# Side-chain edits in a minibinder against cytokinin riboside 5'-monophosphate phosphoribohydrolase

Our target was cytokinin riboside 5'-monophosphate phosphoribohydrolase from Actinomycetes.

Target sequence: MRFTSEFDTDVEKMTADQVMSARDIQRLEFIREEFRQGFELLSDLGPAVCVFGSARIKPDSSEYEDGRALGLLLASKGYAVITGGGPGAMEAANRGAYEAGGTSIGIGIELPHEQGINPYVNVGMQCHYFFTRKTMFMRYSDGLIVLPGGMGTLDELFEALTLVQTHKTAGRAIVLFGSQYWSGLIDWLRHTVASSGKIRTEDIDQLVITDDIDYAVRVATREDEKK

Starting minibinder, 87 residues: MRRERRVIRELVEGERKRRALEALLEEHGDSFDPDLLREIVRRLSEKYDELVRIFGEDLVERFFRNFGEHYRGDSRRFRSFLRRLLR

Backbone model:
Amino acid sequence: MRFTSEFDTDVEKMTADQVMSARDIQRLEFIREEFRQGFELLSDLGPAVCVFGSARIKPDSSEYEDGRALGLLLASKGYAVITGGGPGAMEAANRGAYEAGGTSIGIGIELPHEQGINPYVNVGMQCHYFFTRKTMFMRYSDGLIVLPGGMGTLDELFEALTLVQTHKTAGRAIVLFGSQYWSGLIDWLRHTVASSGKIRTEDIDQLVITDDIDYAVRVATREDEKK
Amino acid sequence: MRRERRVIRELVEGERKRRALEALLEEHGDSFDPDLLREIVRRLSEKYDELVRIFGEDLVERFFRNFGEHYRGDSRRFRSFLRRLLR
Repeated sequence: MRFTSEFDTDVEKMTADQVMSARDIQRLEFIREEFRQGFELLSDLGPAVCVFGSARIKPDSSEYEDGRALGLLLASKGYAVITGGGPGAMEAANRGAYEAGGTSIGIGIELPHEQGINPYVNVGMQCHYFFTRKTMFMRYSDGLIVLPGGMGTLDELFEALTLVQTHKTAGRAIVLFGSQYWSGLIDWLRHTVASSGKIRTEDIDQLVITDDIDYAVRVATREDEKK
Repeated sequence: MRRERRVIRELVEGERKRRALEALLEEHGDSFDPDLLREIVRRLSEKYDELVRIFGEDLVERFFRNFGEHYRGDSRRFRSFLRRLLR
């Protein structure tokens, strides 16, 4: 009974019946702080475009050159470039923005084996939660350019598509860069998803697919709508 | 007429390249010391050639034009970005 004092009883009541778990309280605090950091970091951001793509492309590849060119041109028009802050296509886009003297933003994710923000980011944060990172991408971008990529890239693409579909008034352009890479996905969306009535054909037709760097930038910055 | 145009045409060969550099530096030439302006033009000429080898001349011309148009009339921001571009 020496160790079953009133203190021990109170602790048992707290952990069983009367309070949110310590783990959930800590989780809420991490979530709150992470959102606060993102909102403060990006609160005065002007026009911006997200560039998504594979973390695995090499710096000497044509895909890297394309990402670098997109970042260069976006920044030359006064647009901030937002990426996930990682290597590959993200680094390429950040590098182009950096080389243009522009605002180069990386919103990273903490993973056991991937801890760094690429060296071309001049405005950056690391997220613990994917949902914080995704919120920052969608909240602060005026357009998206999506390069060939894996599951993280597809995740961001489909979140952006869902937000456009559910809002009807989204002014955010979505560009799929690399027609050969994206054609299979678009065909499947048309022939399976839309044809079975799960989405409308119009939801797919609003996507712009191109291999042209200049056209991608014009669409993402909404310049292409007039002469 | 303009100082930057005269320096560019003296130091730089090729009409497309000249026009790109002129578009970039338009109305900024008087804000630089003459020796500094010459050095800036030489370094921009080297940067242009570097970018053309990577991206091709059509895209590089658009980059230089966009940069010039975006920063026209804003000497402080222009100088800041120019320093980063040429670093």

None of these binders was made or tested; every structure and outcome is a prediction.

## 1. F63A

As a variant of the starting design, F63A was predicted to be a stronger binder. With phenylalanine at this position in helix 4, the binder had no reliable placement on the target. With alanine it found one, and A63 rested against target L72. The ring had probably kept the helix from settling close. This variant became the incumbent, our best design so far.

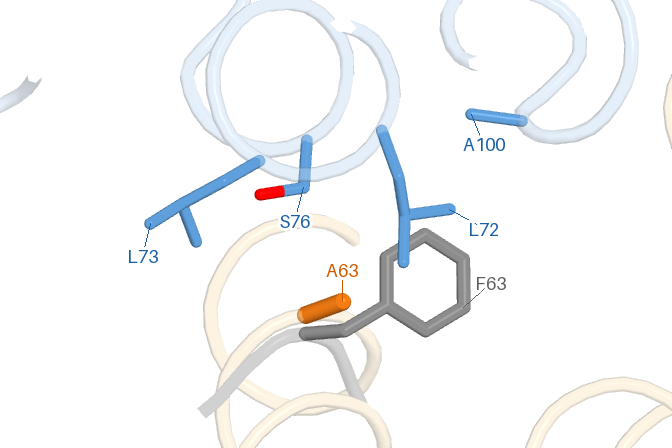
F63A with target L72, L73, S76 and A100, showing the old side chain in gray, the new one in orange and the target's residues in blue. Dashes in these pictures mark polar contacts in a single prediction; the text follows the consensus of the predictions, so the two can differ.

## 2. F55V

The prediction for F55V was a setback. From helix 3, F55 had spread across target R68, A69 and L72, whereas valine reached only A69. Binder L51 picked up a contact with L72, but binder E50 came close to the similarly charged target E99. Lost coverage, perhaps with some repulsion, was the likely cost, and F55 stayed.

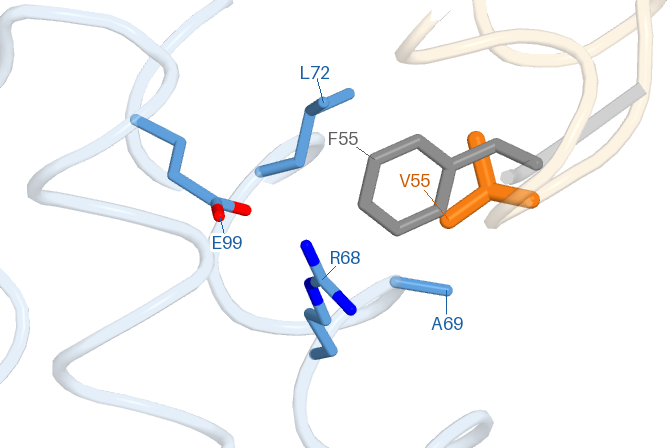
F55V with target R68, A69, L72 and E99.

## 3. R84L

Following R84L, the target was expected to be bound less well than by the incumbent. R84, in helix 5, had lain against target G101 and hydrogen-bonded to its backbone. A leucine side chain cannot make that bond, which may be why this variant had no dependable binding position. Arginine was kept.

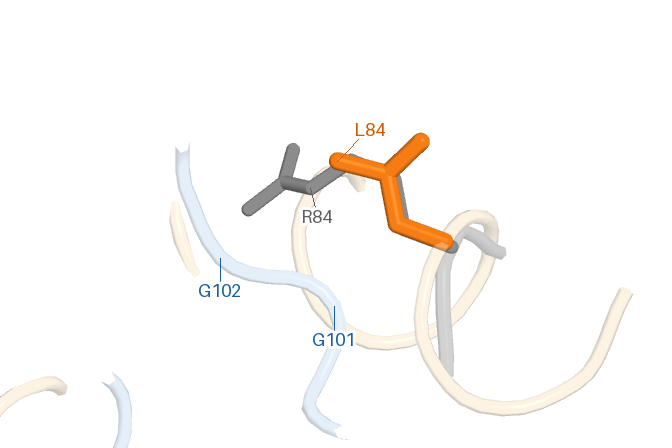
R84L beside target G101 and G102.

## 4. R62K

R62K gave a stronger predicted binder than the incumbent. In helix 4, R62 had formed a salt bridge with target D214. Lysine preserved the bridge and also packed against D214 and target L73. Its slimmer, flexible chain seemed to fit more snugly while delivering the same charge. The incumbent became F63A+R62K.

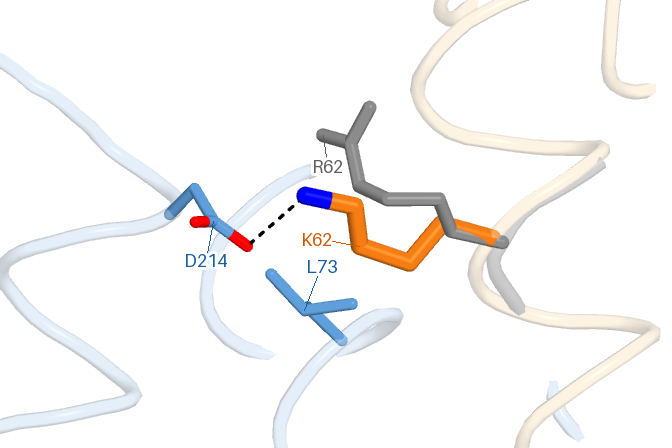
R62K with target L73 and D214.

## 5. F67Y

For F67Y, the computed verdict was a step back. F67, in helix 4, had rested on target S76 and A100. Tyrosine kept those contacts and added a hydrogen bond to the backbone of A100, so the contacts alone did not explain the loss. An extra hydrogen bond was no guarantee of a better design, and F67 remained.

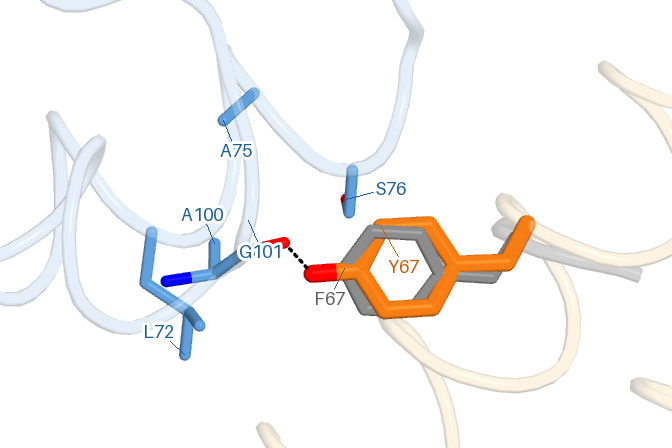
F67Y among target L72, A75, S76, A100 and G101.

## 6. R87G

After R87G, the target was predicted to be held about as well as by the incumbent. R87, in the binder's terminal loop, had packed against target Y98 and hydrogen-bonded to its side chain and backbone. Glycine made no lasting contact, suggesting that these interactions at the chain's end contributed little. The edit was not carried forward.

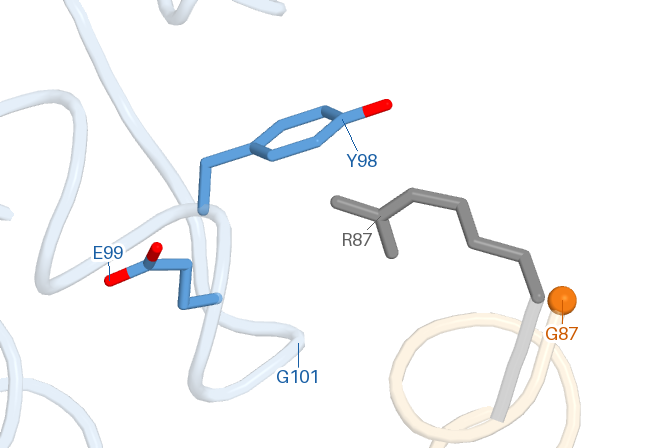
R87G near target Y98, E99 and G101.

## 7. A63F

Restoring the original ring with A63F made a far weaker predicted binder. Alanine had touched only target L72. Phenylalanine also reached target S76 and A100, and binder F67 gained a contact with target A75. So the design touched more and fared worse, plausibly because the ring wedged into a space where the helices needed to lie close. A63 stayed.

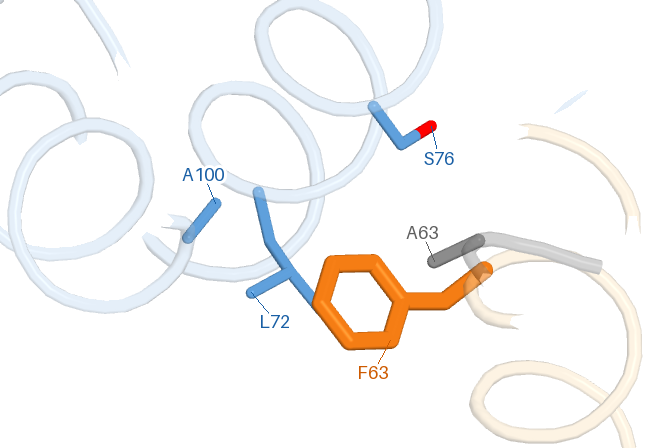
A63F with target L72, S76 and A100.

## 8. K62F

K62F amounted to a large predicted setback. Lysine had combined packing on target L73 and D214 with a salt bridge to D214, and with phenylalanine the binder could no longer be placed reliably. A rigid, uncharged ring was presumably a poor partner for that carboxylate. The incumbent kept K62.

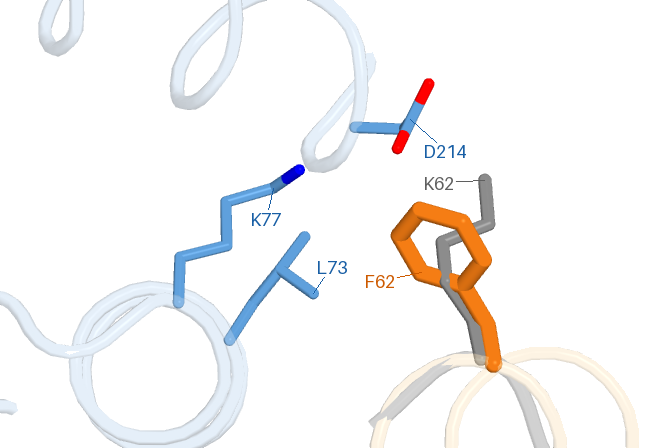
K62F with target L73, K77 and D214.

## 9. L85R

With L85R, the target was expected to be bound far worse than by the incumbent. L85, in helix 5, had covered target A100, while the arginine variant found no convincing binding arrangement. An alanine side chain offers only a methyl group, so the new charge probably had little to compensate it. The edit was dropped.

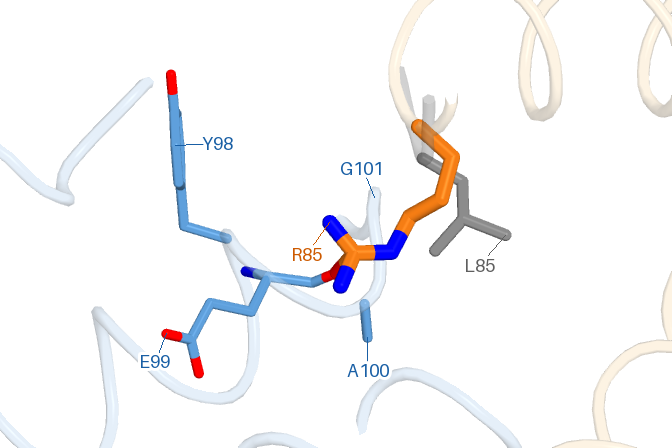
L85R near target Y98, E99, A100 and G101.

## 10. I54E

As a variant of the incumbent, I54E was modelled as a much weaker binder. I54, in helix 3, had leaned against target R68. You might have expected glutamate to form a salt bridge there, but no reliable complex emerged. Repulsion from the target's nearby E65 and E99 was one possible cause, though no contact established it. The incumbent was unchanged.

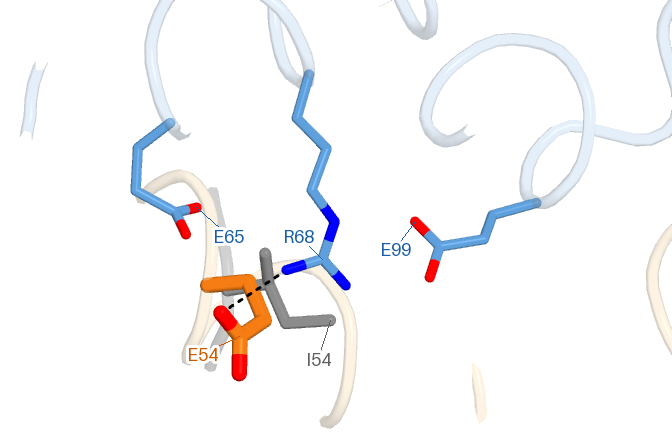
I54E with target E65, R68 and E99.

## 11. A63Y

The computed result for A63Y was a major setback. Where alanine had fitted against target L72, tyrosine left the binder without a settled position. Taken with phenylalanine, this supported the idea that this spot on helix 4 had too little room for an aromatic ring. Alanine was retained.

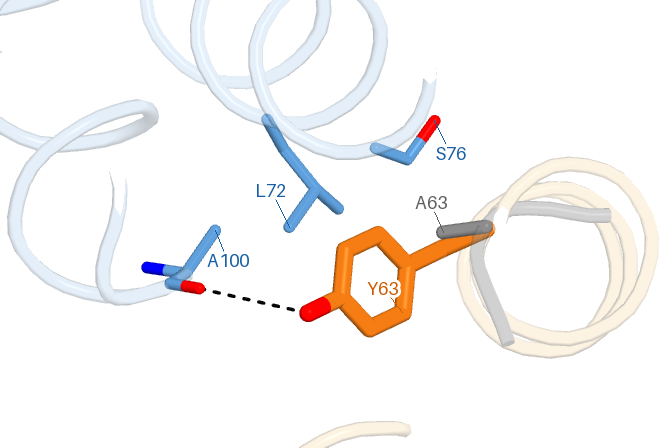
A63Y beside target L72, S76 and A100.

## 12. F67H

Following F67H, predicted binding fell far below the incumbent's. Phenylalanine had packed against target S76 and A100, but the histidine variant had no trustworthy placement. Histidine's ring is smaller and more polar, so the position seemed to need a broad nonpolar surface. F67 stayed.

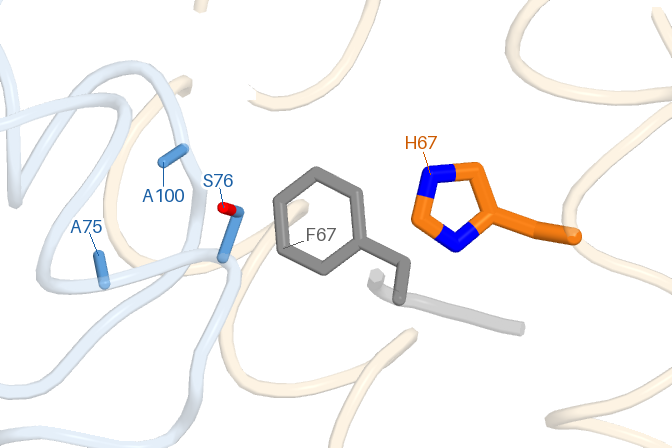
F67H, laid onto the earlier design's pose, with target A75, S76 and A100.

## 13. L85F

L85F produced a stronger predicted binder than the incumbent. Phenylalanine sat on target A100, just as leucine had, while binder L59 lost its contact with target L72. Those contacts did not account for the gain, although the broader ring may have covered A100 more fully. The incumbent became F63A+R62K+L85F.

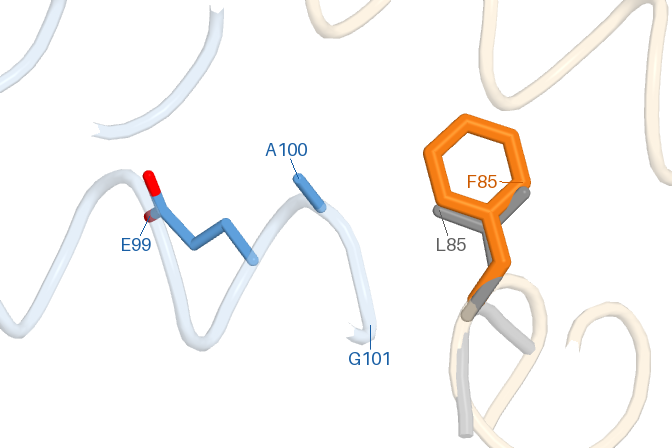
L85F with target E99, A100 and G101.

## 14. N66Q

For N66Q, the prediction was a large step backward. N66, in helix 4, had hydrogen-bonded to target S76 and nestled against S76 and K77. Glutamine carries the same amide one methylene farther out, yet the binder lost its well-defined placement. The interaction apparently depended on the shorter reach, and N66 was kept.

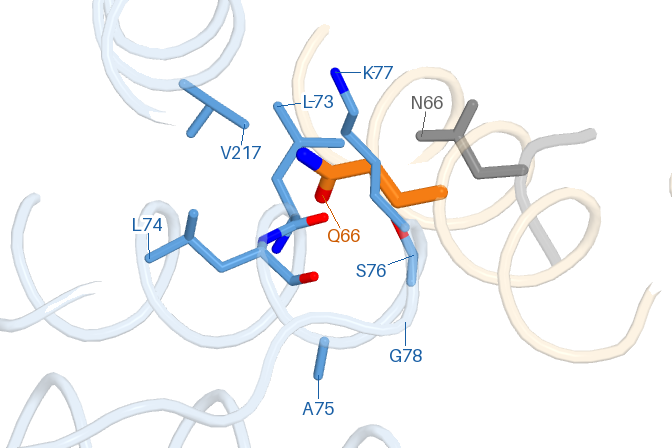
N66Q, laid onto the earlier design's pose, with target residues including L73, S76, K77 and G78.

## 15. F67K

After F67K, the target was expected to be held far less well than by the incumbent. Lysine replaced the ring that had covered target S76 and A100, and no credible complex remained. Like tyrosine and histidine, it brought polarity to a site that seemed to prefer a plain hydrophobic ring. The incumbent kept F67.

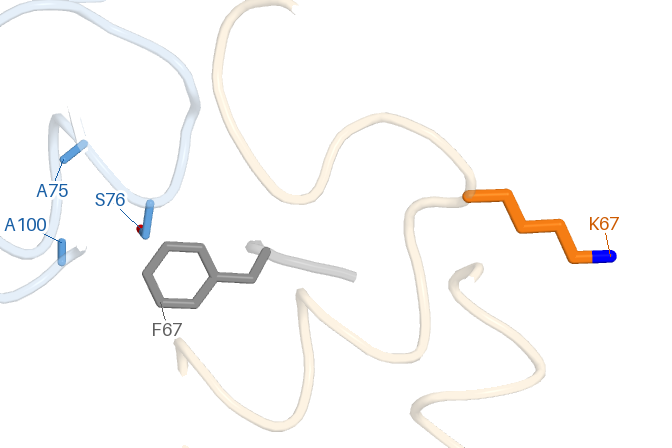
F67K, laid onto the earlier design's pose, with target A75, S76 and A100.

## 16. I54S

As a variant of the incumbent, I54S was predicted to bind more strongly. Isoleucine's packing against target R68 gave way to a hydrogen bond from serine, and binder L59 regained its contact with target L72. Either change could have helped. Given the glutamate result, a small, neutral polar group seemed to suit this site better than a longer, charged one. I54S joined the incumbent.

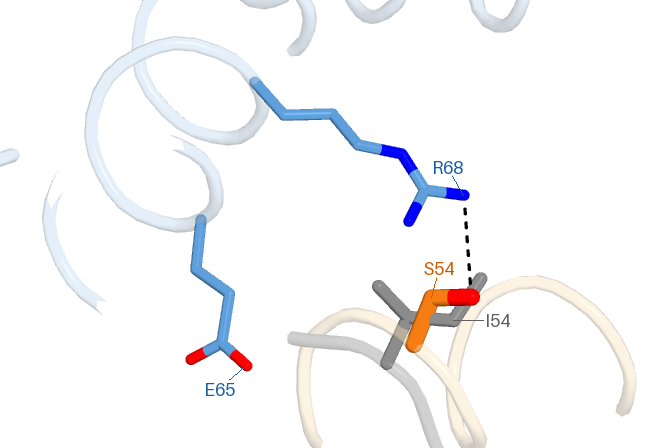
I54S with target E65 and R68.

## 17. F85G

F85G came out as a large predicted setback. Glycine removed the side chain that had rested on target A100, and the binder had no dependable position. Lost nonpolar coverage was a likely reason, consistent with the leucine and arginine results, and glycine may also have loosened helix 5. F85 was retained.

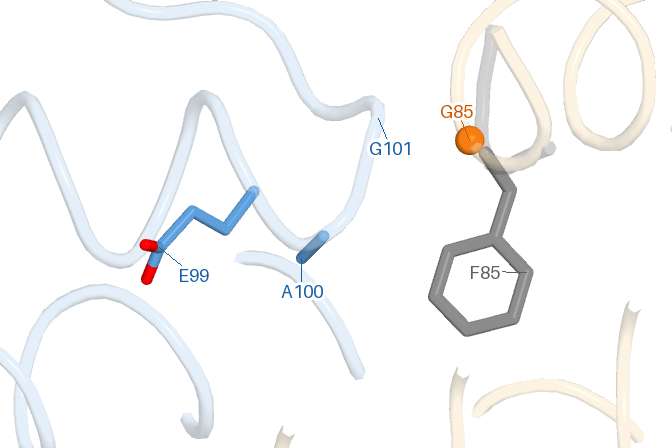
F85G near target E99, A100 and G101.

## 18. F81Y

Following F81Y, the target was predicted to be bound worse than by the incumbent. F81, in helix 5, had only grazed target A100, and tyrosine merely brushed A100 and G101. Elsewhere, binder A63 gained packing on target L72, while binder F67 gained packing on target A75 and a backbone-to-backbone hydrogen bond with target S76. These additions left the loss unexplained, though the hydroxyl might have disturbed the binder's own packing. F81 stayed.

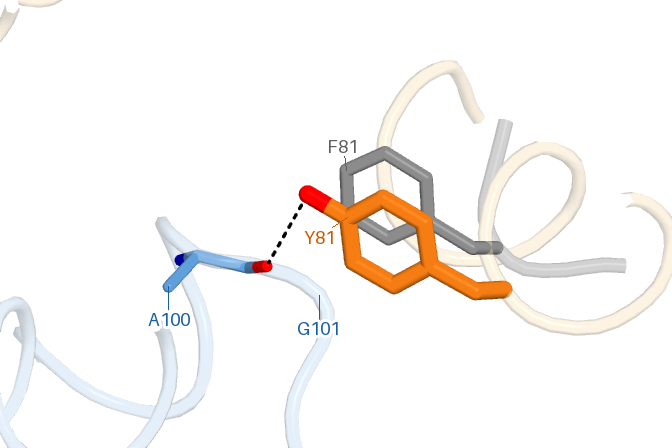
F81Y beside target A100 and G101.

## The best design and what the target wanted

The best design overall was I54S+R62K+F63A+L85F. It was predicted to bind far better than the start, and its interface was modelled with confidence.

Final sequence: MRRERRVIRELVEGERKRRALEALLEEHGDSFDPDLLREIVRRLSEKYDELVRSFGEDLVEKAFRNFGEHYRGDSRRFRSFLRRFLR

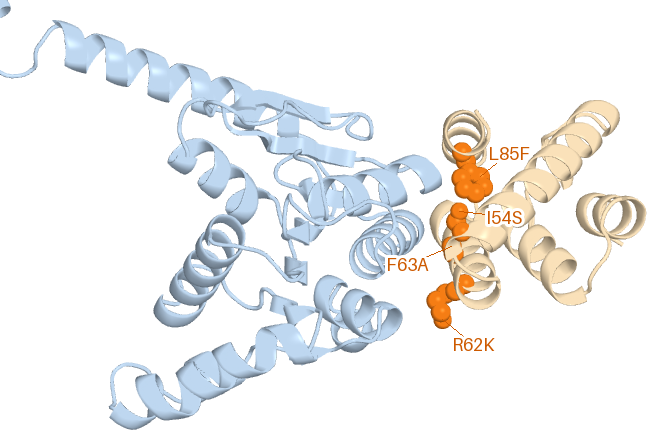
The whole final complex, with the target in pale blue, the binder in pale orange and the side chains that differ from the start as orange spheres.

So what did this target want? At the center, the predictions favored close nonpolar packing on its helices. Binder F55 covered target R68, A69 and L72, and binder L59, which was never edited, met A69, L72 and L73. Phenylalanine was preferred at binder position 67, over target S76 and A100, and at position 85, over A100. Alanine was favored at position 63, apparently for the room it left, since it made no steady contact in the final complex.

Around that packing, the predictions favored polar side chains of particular size: binder S54 for target R68, K62 for target D214, N66 for target S76, and R84 for the backbone of target G101. Binder H70 rested on target G78 but was never varied, and binder R87's contacts with target Y98 appeared dispensable.

The predictions argued most strongly against aromatic rings at binder positions 62 and 63, glutamate at 54, a longer amide at 66, histidine or lysine at 67, and arginine or glycine at 85. They also disfavored valine at 55, leucine at 84 and tyrosine at 67 or 81. Added contacts alone were a poor guide, and the favored side chains were those whose size and polarity seemed to match their own patch of the target.